Substitutions in an antibody Fv modelled against an archaeal HxlR-type protein

The starting design is an antibody Fv that sits across several helices and an adjoining loop of its target, an HTH hxlR-type domain-containing protein from a Euryarchaeota archaeon. All structures and binding effects described here are computed rather than measured.

Target: MDNLSTEVCDPRYGEVDNILEQLTKSKALHILMILDRSNRPVRFSELKDILDAPSTTVSRRLKELEDCDLIQREKDDEGRLTLYGPTEDTESLSPIMELLFDWVSVRFERNGE

Starting design: VH: QVQLVQSGGGLVKPGGSLRLSCAASGFTLDDYLMSWIRQAPGKGLEWVSDIYSIVDNTEYADFVKGRLTISRDNVKNSMYLHMNSLRVEDTAVYYCARRMLADGVWGQGTLVTVSA VL: EIVMTQSPGTLSLSPGETATLSCRASQMVSELAVAWYQQRRGQAPRLLIYGASLRHTDTPDRFRGSGSGTDFILTISRLEPEDFAVYYCQYNNKHSLTFGQGTKLEIK

Folding the sequences together gives this model.
């Protein structure tokens, strides 16, 4: 039996709340969707340009997502540039993220007439 | 409101080339995963290629083998299927589609006929 | 490389009957990425069911999807003349798209 009363990342006592807090931070889901849909690891500069967001925000989100094992960093073939890609956890989350995006898109299109 | 309008098909001899066009209205094409899907006469649906412009991602079915190339034009809000080295087996109706799990937007289809 | 296999190839029924169409994936897939399309003669395919069981907005309630893992079913109750068409299951992978070979539903 698990005798732990609380931990920030204890999966038995708030893991759903913890992951939702992470995913709802600014740009977090956008980063995951971009990486998930790419067929290659993506550079920091590419992410920053796509998101049109401050470097400090993107950098912080990437570190947080990596700490949650949702993304992983890699080096390019020459070992010079840091690249980012999804983990298996993000791949399993992929259909859920796509349905959320679709729901928002369809709702926006109907209301935007 | 949201629609895809296709053009550019026709009759071509084996080894020839064509460019199919797909124009989007009611949404920005570059924001979505877009696909080409084909259907030979009397046959089923067959995926051809994808483009996700945000990361310049393109994917192709194995049978394409570099003969078909997908591209886009941001200004015209359109995508294209560039078809080269066409074979009789490429005879089909070609559909463009916006890929979504919960909603699918398809063009009307464009016939390509490859015959001697 | 996931293959979607549909059965039967052709199903002959009369209006008012119930059709049952099967689709099997070669390995386990997320049901959230499984869809059913209808294609009437001379028309582009249209989405009927997504997420294995969720009806698209314009889909009549006589169309019902079910299944998970590798086995997916489309049931069409109280068949109407416009329902006699070809039906495709689809697995939507973010890097590729796979269709079953289709089931033709025809008037007996």
């Amino acid at each position: 039996m698990d005798n732990l009363s609380t931990e920030v990342c204890d999966p038995r006592y708030g893991e759903v709340d913890n992951i939702l807090e992470q995913l709802t931070k600014s740009k977090a889901l956008h980063i995951l969707m971009i990486l998930d849909r790419s067929n290659r690891p993506v550079r920091f500069s590419e992410l920053k340009d796509i998101l049109d967001a401050p470097s400090t925000t993107v950098s912080r989100r990437l570190k947080e997502l990596e700490d949650c094992d949702l993304i992983q960093r890699e080096k390019d073939d020459e070992g010079r540039l840091t690249l980012y890609g999804p983990t298996e956890d993000t791949e399993s989350l992929s259909p859920i993220m796509e349905l959320l995006f679709d729901w928002v898109s369809v709702r926006f299109e109907r209301n935007g007439e | 409101q949201v629609q895809l309008v296709q053009s550019g098909g026709g009759l071509v001899k084996p080894g020839g080339s064509l460019r199919l066009s797909c124009a989007a209205s009611g949404f920005t094409l570059d924001d979505y995963l877009m696909s080409w899907i084909r259907q030979a006469p009397g046959k089923g649906l067959e995926w051809v290629s994808d483009i996700y412009s945000i990361v310049d991602n393109t994917e192709y079915a194995d049978f394409v083998k570099g003969r078909l190339t997908i591209s886009r034009d941001n200004v015209k809000n359109s995508m294209y299927l560039h078809m080269n080295s066409l074979r009789v087996e490429d005879t089909a109706v070609y559909y463009c589609a916006r890929r979504m799990l919960a909603d699918g937007v398809w063009g009307q289809g464009t016939l390509v006929t490859v015959s001697a | 490389e996931i293959v979607m296999t549909q059965s039967p190839g052709t199903l002959s029924l009369s209006p008012g009957e119930t059709a049952t169409l099967s689709c099997r994936a070669s390995q386990m897939v997320s049901e959230l990425a499984v869809a059913w399309y209808q294609q009437r003669r001379g028309q582009a395919p249209r989405l009927l069911i997504y997420g294995a069981s969720l009806r698209h907005t314009d889909t009549p309630d006589r169309f019902r999807g079910s299944g998970s893992g590798t086995d997916f079913i489309l049931t069409i109750s109280r068949l109407e003349p416009e329902d006699f068409a070809v039906y495709y299951c689809q697995y939507n992978n973010k890097h590729s798209l796979t269709f079953g070979q289709g089931t033709k539903l025809e008037i007996k």

Binder residues are labelled HC (heavy chain) or LC (light chain), and unlabelled residues belong to the target. Numbering is sequential along each chain and follows no antibody scheme.

CDR-H2 lies along the target from Arg37 to Arg40, where a helix gives way to a loop, and CDR-L3 reaches Asp36 and Asn39. CDR-H3 covers the helical surface from Pro95 to Glu109, assisted by HC Tyr32, LC Leu32 and LC Tyr50. Each design is built on and compared with the baseline, meaning the best design so far.

Design 1. LC K94D reverses the charge of a CDR-L3 lysine that rests against target Asp36 and forms a salt bridge with it. In this variant, predicted recognition of the target is far poorer than in the baseline. The binder can no longer be placed reliably, so its new contacts are unknown. Losing the salt bridge is the likely cause, perhaps compounded by repulsion between the two carboxylates.

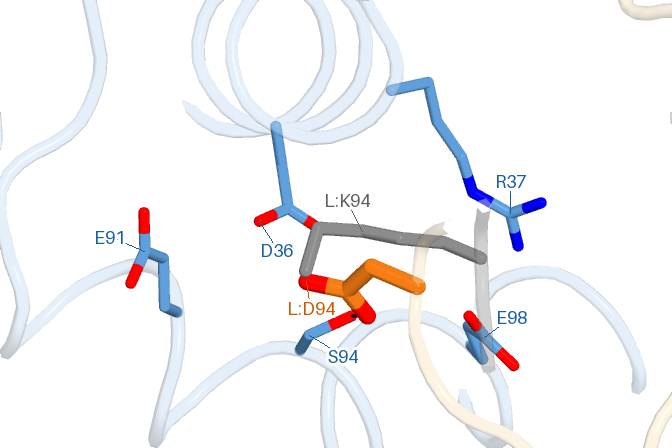
LC K94D is shown with the old side chain in gray, the new one in orange, and target Asp36, Arg37, Glu91, Ser94 and Glu98 in blue. Dashes in these pictures mark polar contacts in a single prediction; some don't hold up in repeat predictions, and the text doesn't count them.

Design 2. HC A102F enlarges a CDR-H3 alanine whose backbone forms a hydrogen bond with target Asp102. Here the substitution lowers predicted binding. The phenylalanine keeps that bond and lies against Asp102, Trp103 and Val106, so the contacts alone do not explain the decline. Accommodating the ring may strain the loop.

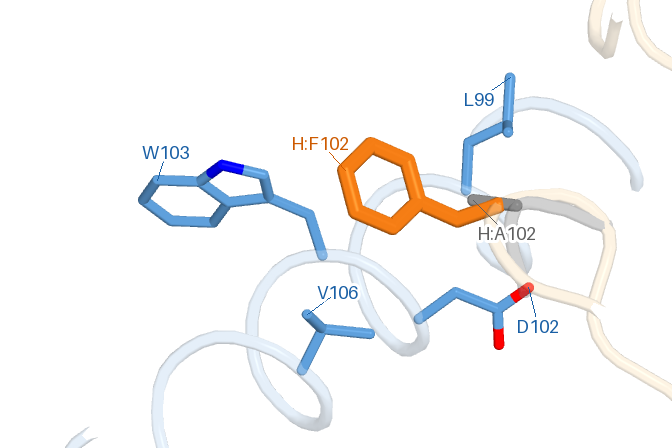
HC A102F is shown with target Leu99, Asp102, Trp103 and Val106.

Design 3. HC L33Y replaces a CDR-H1 leucine that only grazes target Arg37. With this substitution in the binder, predicted affinity rises, and the design becomes the baseline. The tyrosine lies against Arg37 and hydrogen-bonds to its backbone. A longer side chain with a ring and a hydroxyl probably suits this site well enough to outweigh a lost bond between the HC Thr58 backbone and Asn39.

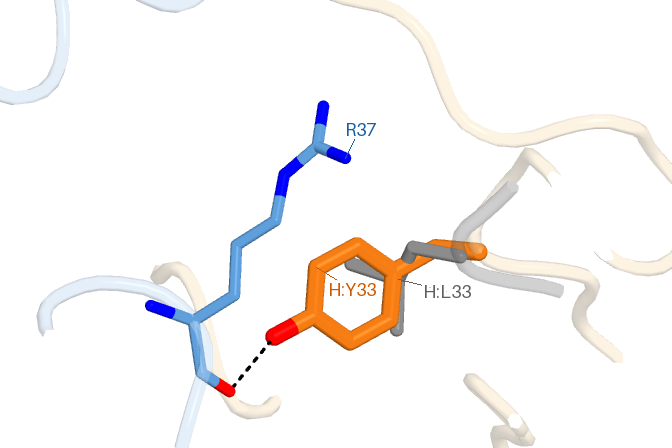
HC L33Y is shown with target Arg37.

Design 4. HC D103T removes a CDR-H3 aspartate that touches target Val106 and sits near the similarly charged Glu109. In the presence of the threonine, modelled binding appears greatly diminished. The new residue has no consistent contact with the target, although LC Leu32 now reaches Ile96. Any relief from repulsion seems to count for less than the aspartate's contact with Val106 or a possible role in shaping the loop.

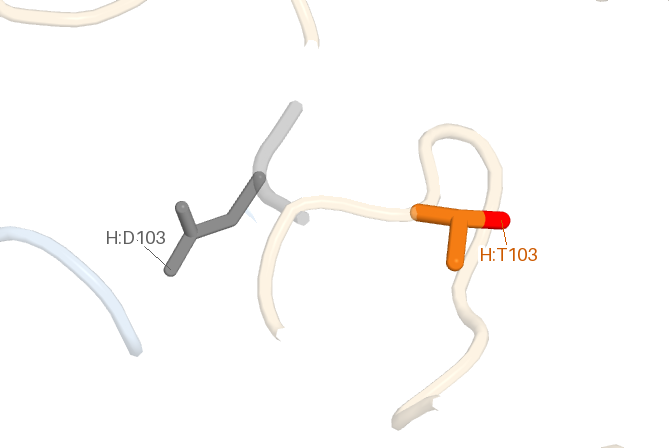
HC D103T is shown with the old binder laid onto the new pose and no target residue near enough to draw.

Design 5. HC M100I exchanges a CDR-H3 methionine that leans on target Asp102 for a branched residue of similar size. Were the binder to take on this substitution, the expected result would be weaker binding. Isoleucine still touches Asp102, leaving the difference unexplained by contacts. The flexible, unbranched methionine may simply fit more easily.

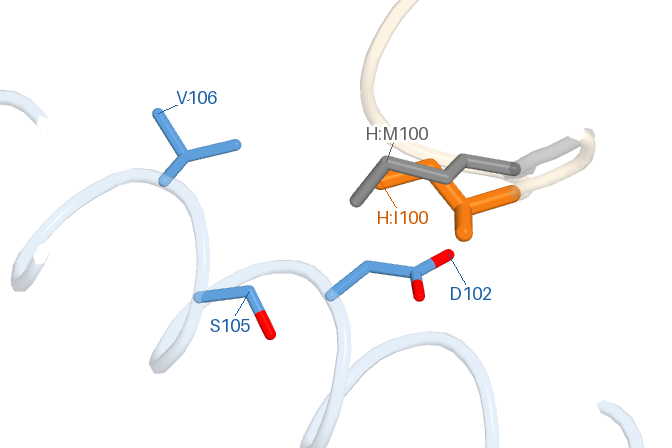
HC M100I is shown with target Asp102, Ser105 and Val106.

Design 6. LC H95F replaces a CDR-L3 histidine in contact with target Asn39. In silico, the substitution should raise affinity for the target, and it joins HC L33Y in the baseline. The phenylalanine spans Arg37, Ser38 and Asn39. Its larger, nonpolar ring probably covers the junction of helix and loop more fully, without burying polar atoms that need partners.

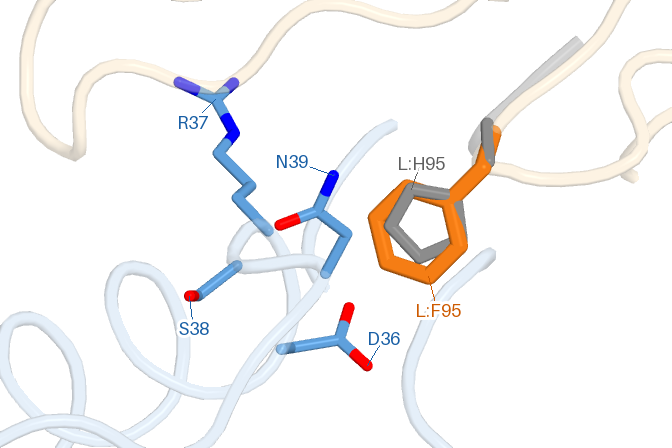
LC H95F is shown with target Asp36, Arg37, Ser38 and Asn39.

Design 7. HC A102H alters the CDR-H3 alanine that, in the current baseline, both touches target Asp102 and bonds to it through the backbone. In this variant, computed recognition of the target is poorer than in the baseline. The histidine contacts Asp102 and Val106 but loses the backbone bond, while HC Tyr32 gains a hydrogen bond to Glu109. As with phenylalanine, a ring seems to fit poorly here despite reaching more of the target.

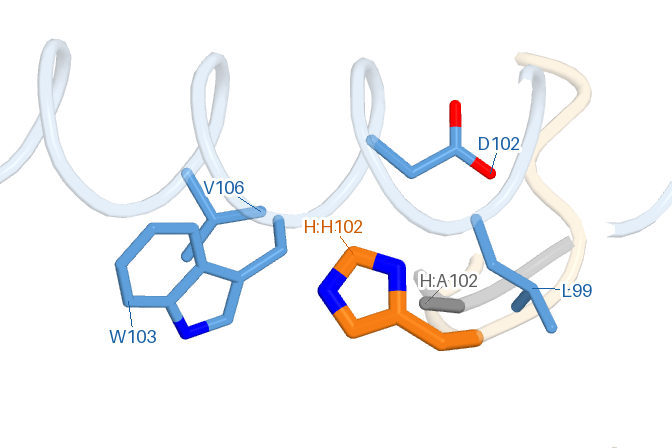
HC A102H is shown with target Leu99, Asp102, Trp103 and Val106.

Design 8. LC H56A shortens a CDR-L2 histidine that has no lasting contact with the target. Here the substitution lowers predicted binding. The alanine does not engage the target either, so the contacts offer no explanation, though an indirect effect is possible.

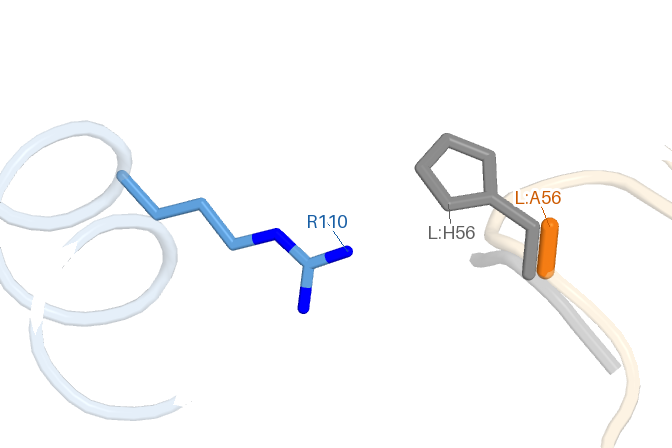
LC H56A is shown with target Arg110.

Design 9. HC Y33N puts a small amide in place of the CDR-H1 tyrosine that rests on target Arg37 and bonds to its backbone. When asparagine enters the binder, predicted affinity falls. It scarcely reaches Arg37, and HC Tyr52 also loses its packing and hydrogen bond there. HC Ile54 shifts from Ile50 to Ile34, and HC Tyr32 gains a bond to Glu109. Since both leucine and asparagine fare worse than tyrosine, reach and ring surface probably matter more than polarity alone.

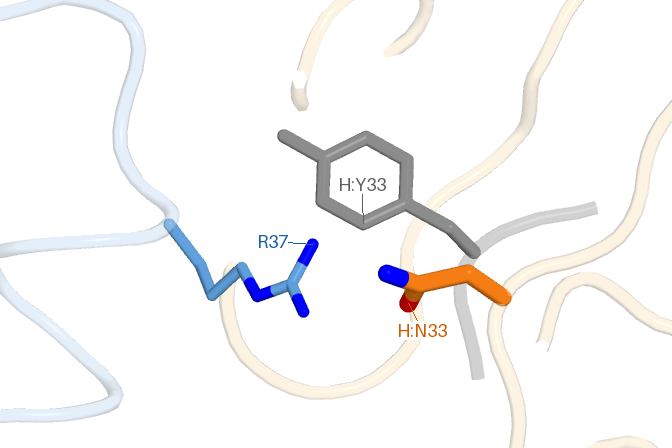
HC Y33N is shown with target Arg37.

Design 10. HC D103L places a hydrophobic residue where the CDR-H3 aspartate meets target Val106, near Glu109. In its presence, computed binding appears diminished. The leucine does not settle against the target, and neighbouring HC Ala102 loses both its packing and its backbone bond with Asp102. Together with the threonine result, this suggests that the aspartate helps hold CDR-H3 in position.

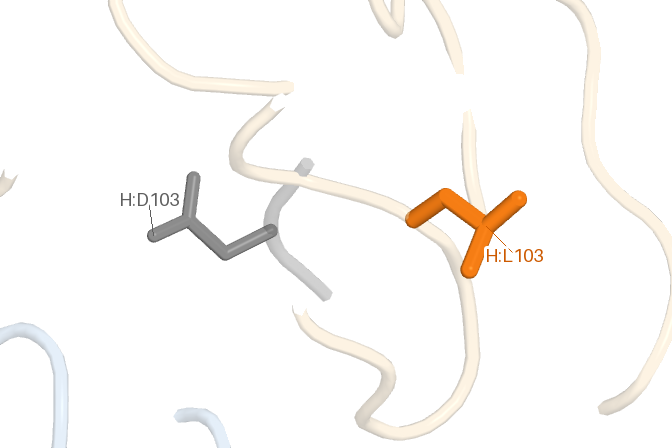
HC D103L is shown with the old binder laid onto the new pose and no target residue near enough to draw.

Design 11. HC L101A trims a CDR-H3 leucine that nestles among target Pro95, Glu98 and Leu99 while its backbone bonds to Asp102. Were the binder to adopt it, the predicted result would be reduced binding. Alanine keeps the backbone bond but none of the packing, and HC Ala102 loses its own bond to Asp102. The leucine likely anchors the loop by covering nonpolar surface on the helix.

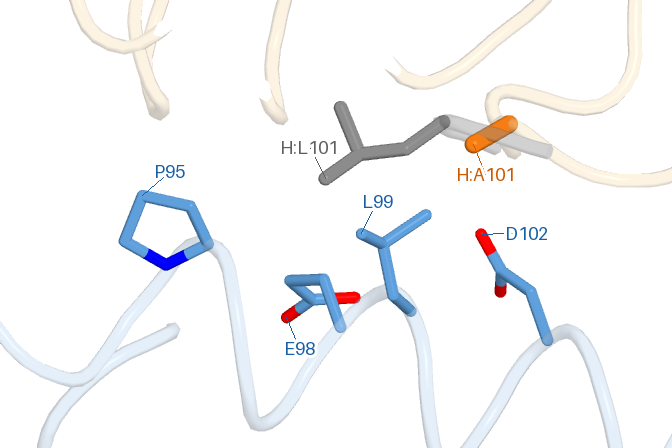
HC L101A is shown with target Pro95, Glu98, Leu99 and Asp102.

Design 12. HC E59F replaces a CDR-H2 glutamate that hydrogen-bonds to target Asn39. In silico, this should lower affinity sharply. The phenylalanine touches Asn39 without bonding to it, and HC Asn57 no longer lies snugly against that residue. The target's amide probably needs a polar partner on this side, even though it accepts a ring from CDR-L3.

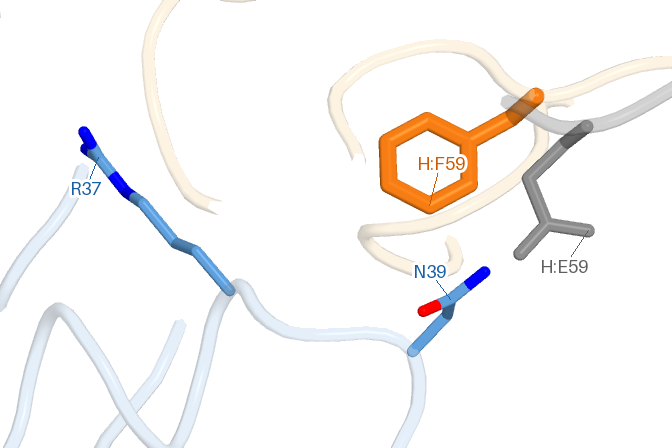
HC E59F is shown with target Arg37 and Asn39.

Design 13. LC K94T substitutes a short, neutral residue for the CDR-L3 lysine, which now holds target Asp36 through packing, a salt bridge and a hydrogen bond to its backbone. Predicted recognition in this variant is far poorer than in the baseline. No dependable binding arrangement emerges. Because threonine adds no negative charge, loss of the lysine itself is the likeliest cause shared with LC K94D.

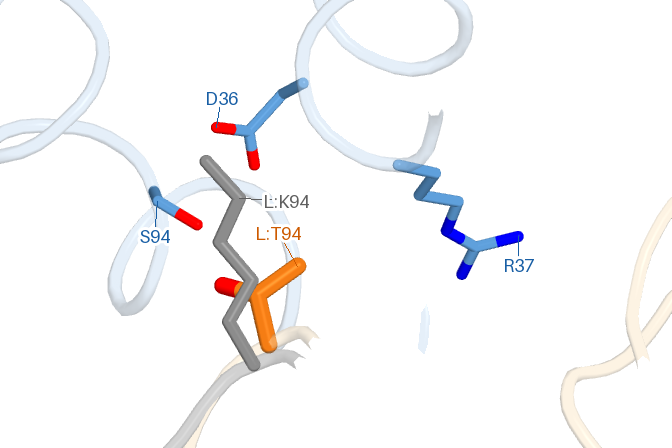
LC K94T is shown laid onto the earlier design's pose, with target Asp36, Arg37 and Ser94.

Design 14. HC E59L exchanges the CDR-H2 glutamate bonded to target Asn39 for an aliphatic residue. Here modelled binding drops steeply. Leucine makes only a packing contact with Asn39. The hydrogen bonds from HC Tyr32 to Ser105 and from the HC Val55 backbone to Arg40 also disappear, as does the packing of HC Ala102 against Asp102. Leucine and phenylalanine differ in shape yet fare alike, which points to the missing carboxylate.

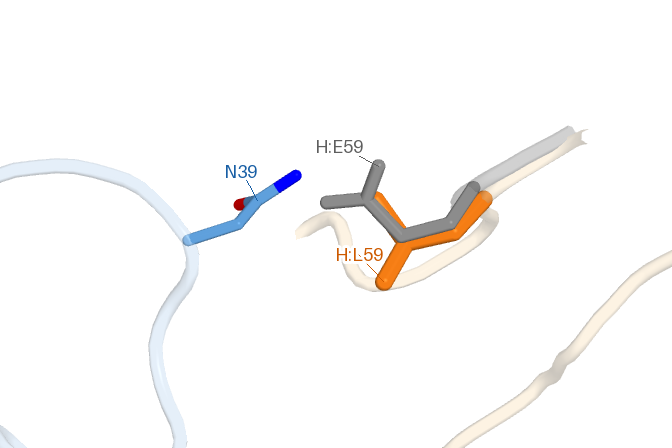
HC E59L is shown with target Asn39.

Design 15. LC H56R introduces a long, positive side chain at the CDR-L2 position where histidine makes no persistent target contact. With arginine in the binder, predicted affinity roughly holds, and the baseline is retained. Arginine likewise finds no stable partner on the target. The contacts do not reveal why it is tolerated when alanine is not.

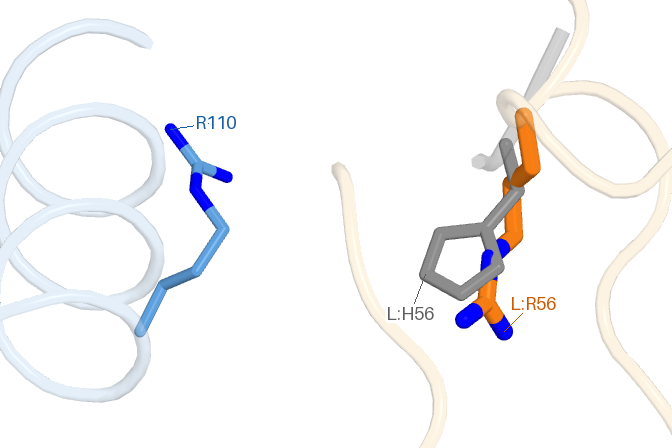
LC H56R is shown with target Arg110.

Design 16. HC A102P replaces the CDR-H3 alanine that touches target Asp102 and bonds to it through the backbone. In the presence of proline, predicted binding appears severely diminished. Proline contacts Asp102 and Val106 but has no amide hydrogen to donate. HC Leu101 loses Pro95 and Glu98, and HC Tyr32 loses its bond to Ser105, while LC Ser30 picks up Pro95. The rigid ring probably distorts the loop as well as removing the backbone bond.

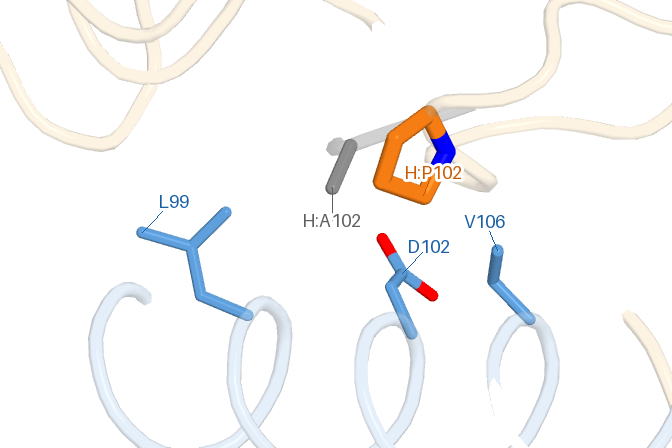
HC A102P is shown with target Leu99, Asp102 and Val106.

Design 17. HC V55I lengthens a CDR-H2 valine that sits against target Ser38 and bonds to Arg40 through its own backbone. Were the binder to take on isoleucine, little or no change in binding would be expected, so the baseline keeps valine. Both interactions persist, and the extra carbon apparently finds nothing useful to cover.

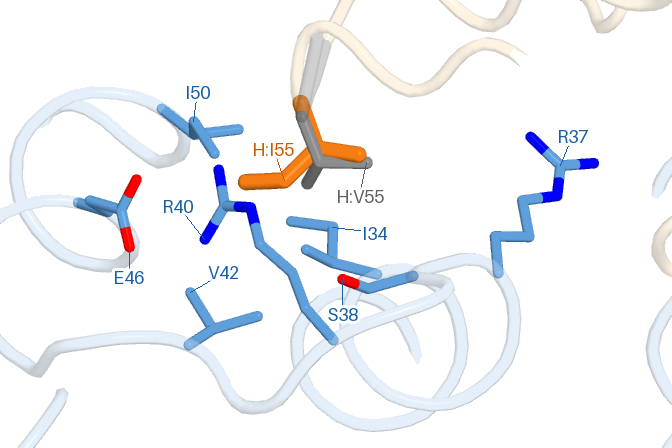
HC V55I is shown with target residues including Ile34, Ser38, Arg40 and Ile50.

Design 18. HC V55A shortens the same valine, beside target Ser38 and Arg40. In silico, this should lower affinity greatly. The backbone bond to Arg40 survives and HC Tyr32 gains a bond to Glu109, but the contact with Ser38 is gone. The branched bulk common to valine and isoleucine probably seats CDR-H2 against the target loop.

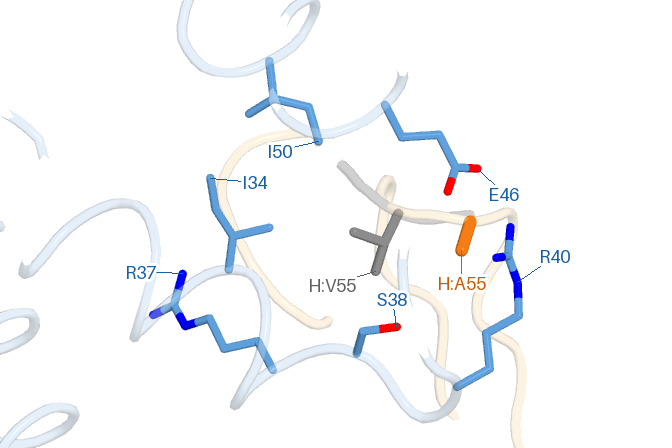
HC V55A is shown with target residues including Ile34, Ser38, Arg40 and Ile50.

The best design overall is design 6, carrying HC L33Y/LC H95F. It is predicted to bind far better than the starting design, with moderate confidence in the modelled interface.

Final design: VH: QVQLVQSGGGLVKPGGSLRLSCAASGFTLDDYYMSWIRQAPGKGLEWVSDIYSIVDNTEYADFVKGRLTISRDNVKNSMYLHMNSLRVEDTAVYYCARRMLADGVWGQGTLVTVSA VL: EIVMTQSPGTLSLSPGETATLSCRASQMVSELAVAWYQQRRGQAPRLLIYGASLRHTDTPDRFRGSGSGTDFILTISRLEPEDFAVYYCQYNNKFSLTFGQGTKLEIK

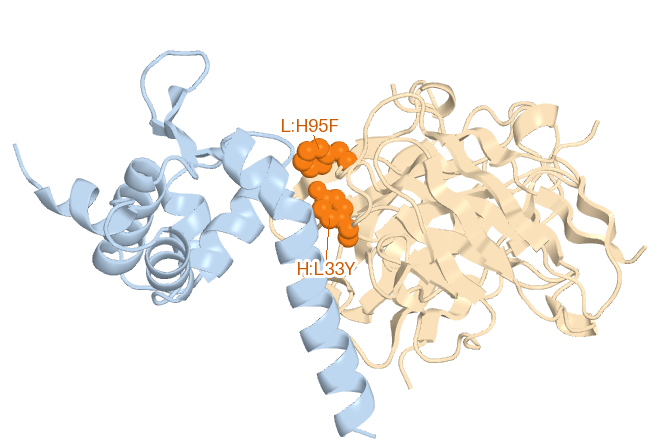
The final complex is shown with the target in pale blue, the binder in pale orange and the HC L33Y/LC H95F side chains as orange spheres.

For this target, the predictions favor aromatic coverage of Arg37 to Asn39, where both gains arise: tyrosine at HC 33 for packing and a hydrogen bond, and phenylalanine at LC 95 for broad contact. Around these they favor lysine at LC 94 opposite Asp36, a hydrogen-bonding glutamate at HC 59 opposite Asn39, and valine or isoleucine at HC 55 against Ser38.

Along the helical surface from Pro95 to Glu109, they favor the original CDR-H3: flexible methionine at HC 100, hydrophobic leucine at HC 101, small alanine with a free backbone amide at HC 102, and aspartate at HC 103 despite the nearby negative charge. They disfavor replacing the charged residues at LC 94, HC 59 and HC 103, putting aromatic rings or proline at HC 102, and trimming HC 55, HC 101 or LC 56 to alanine.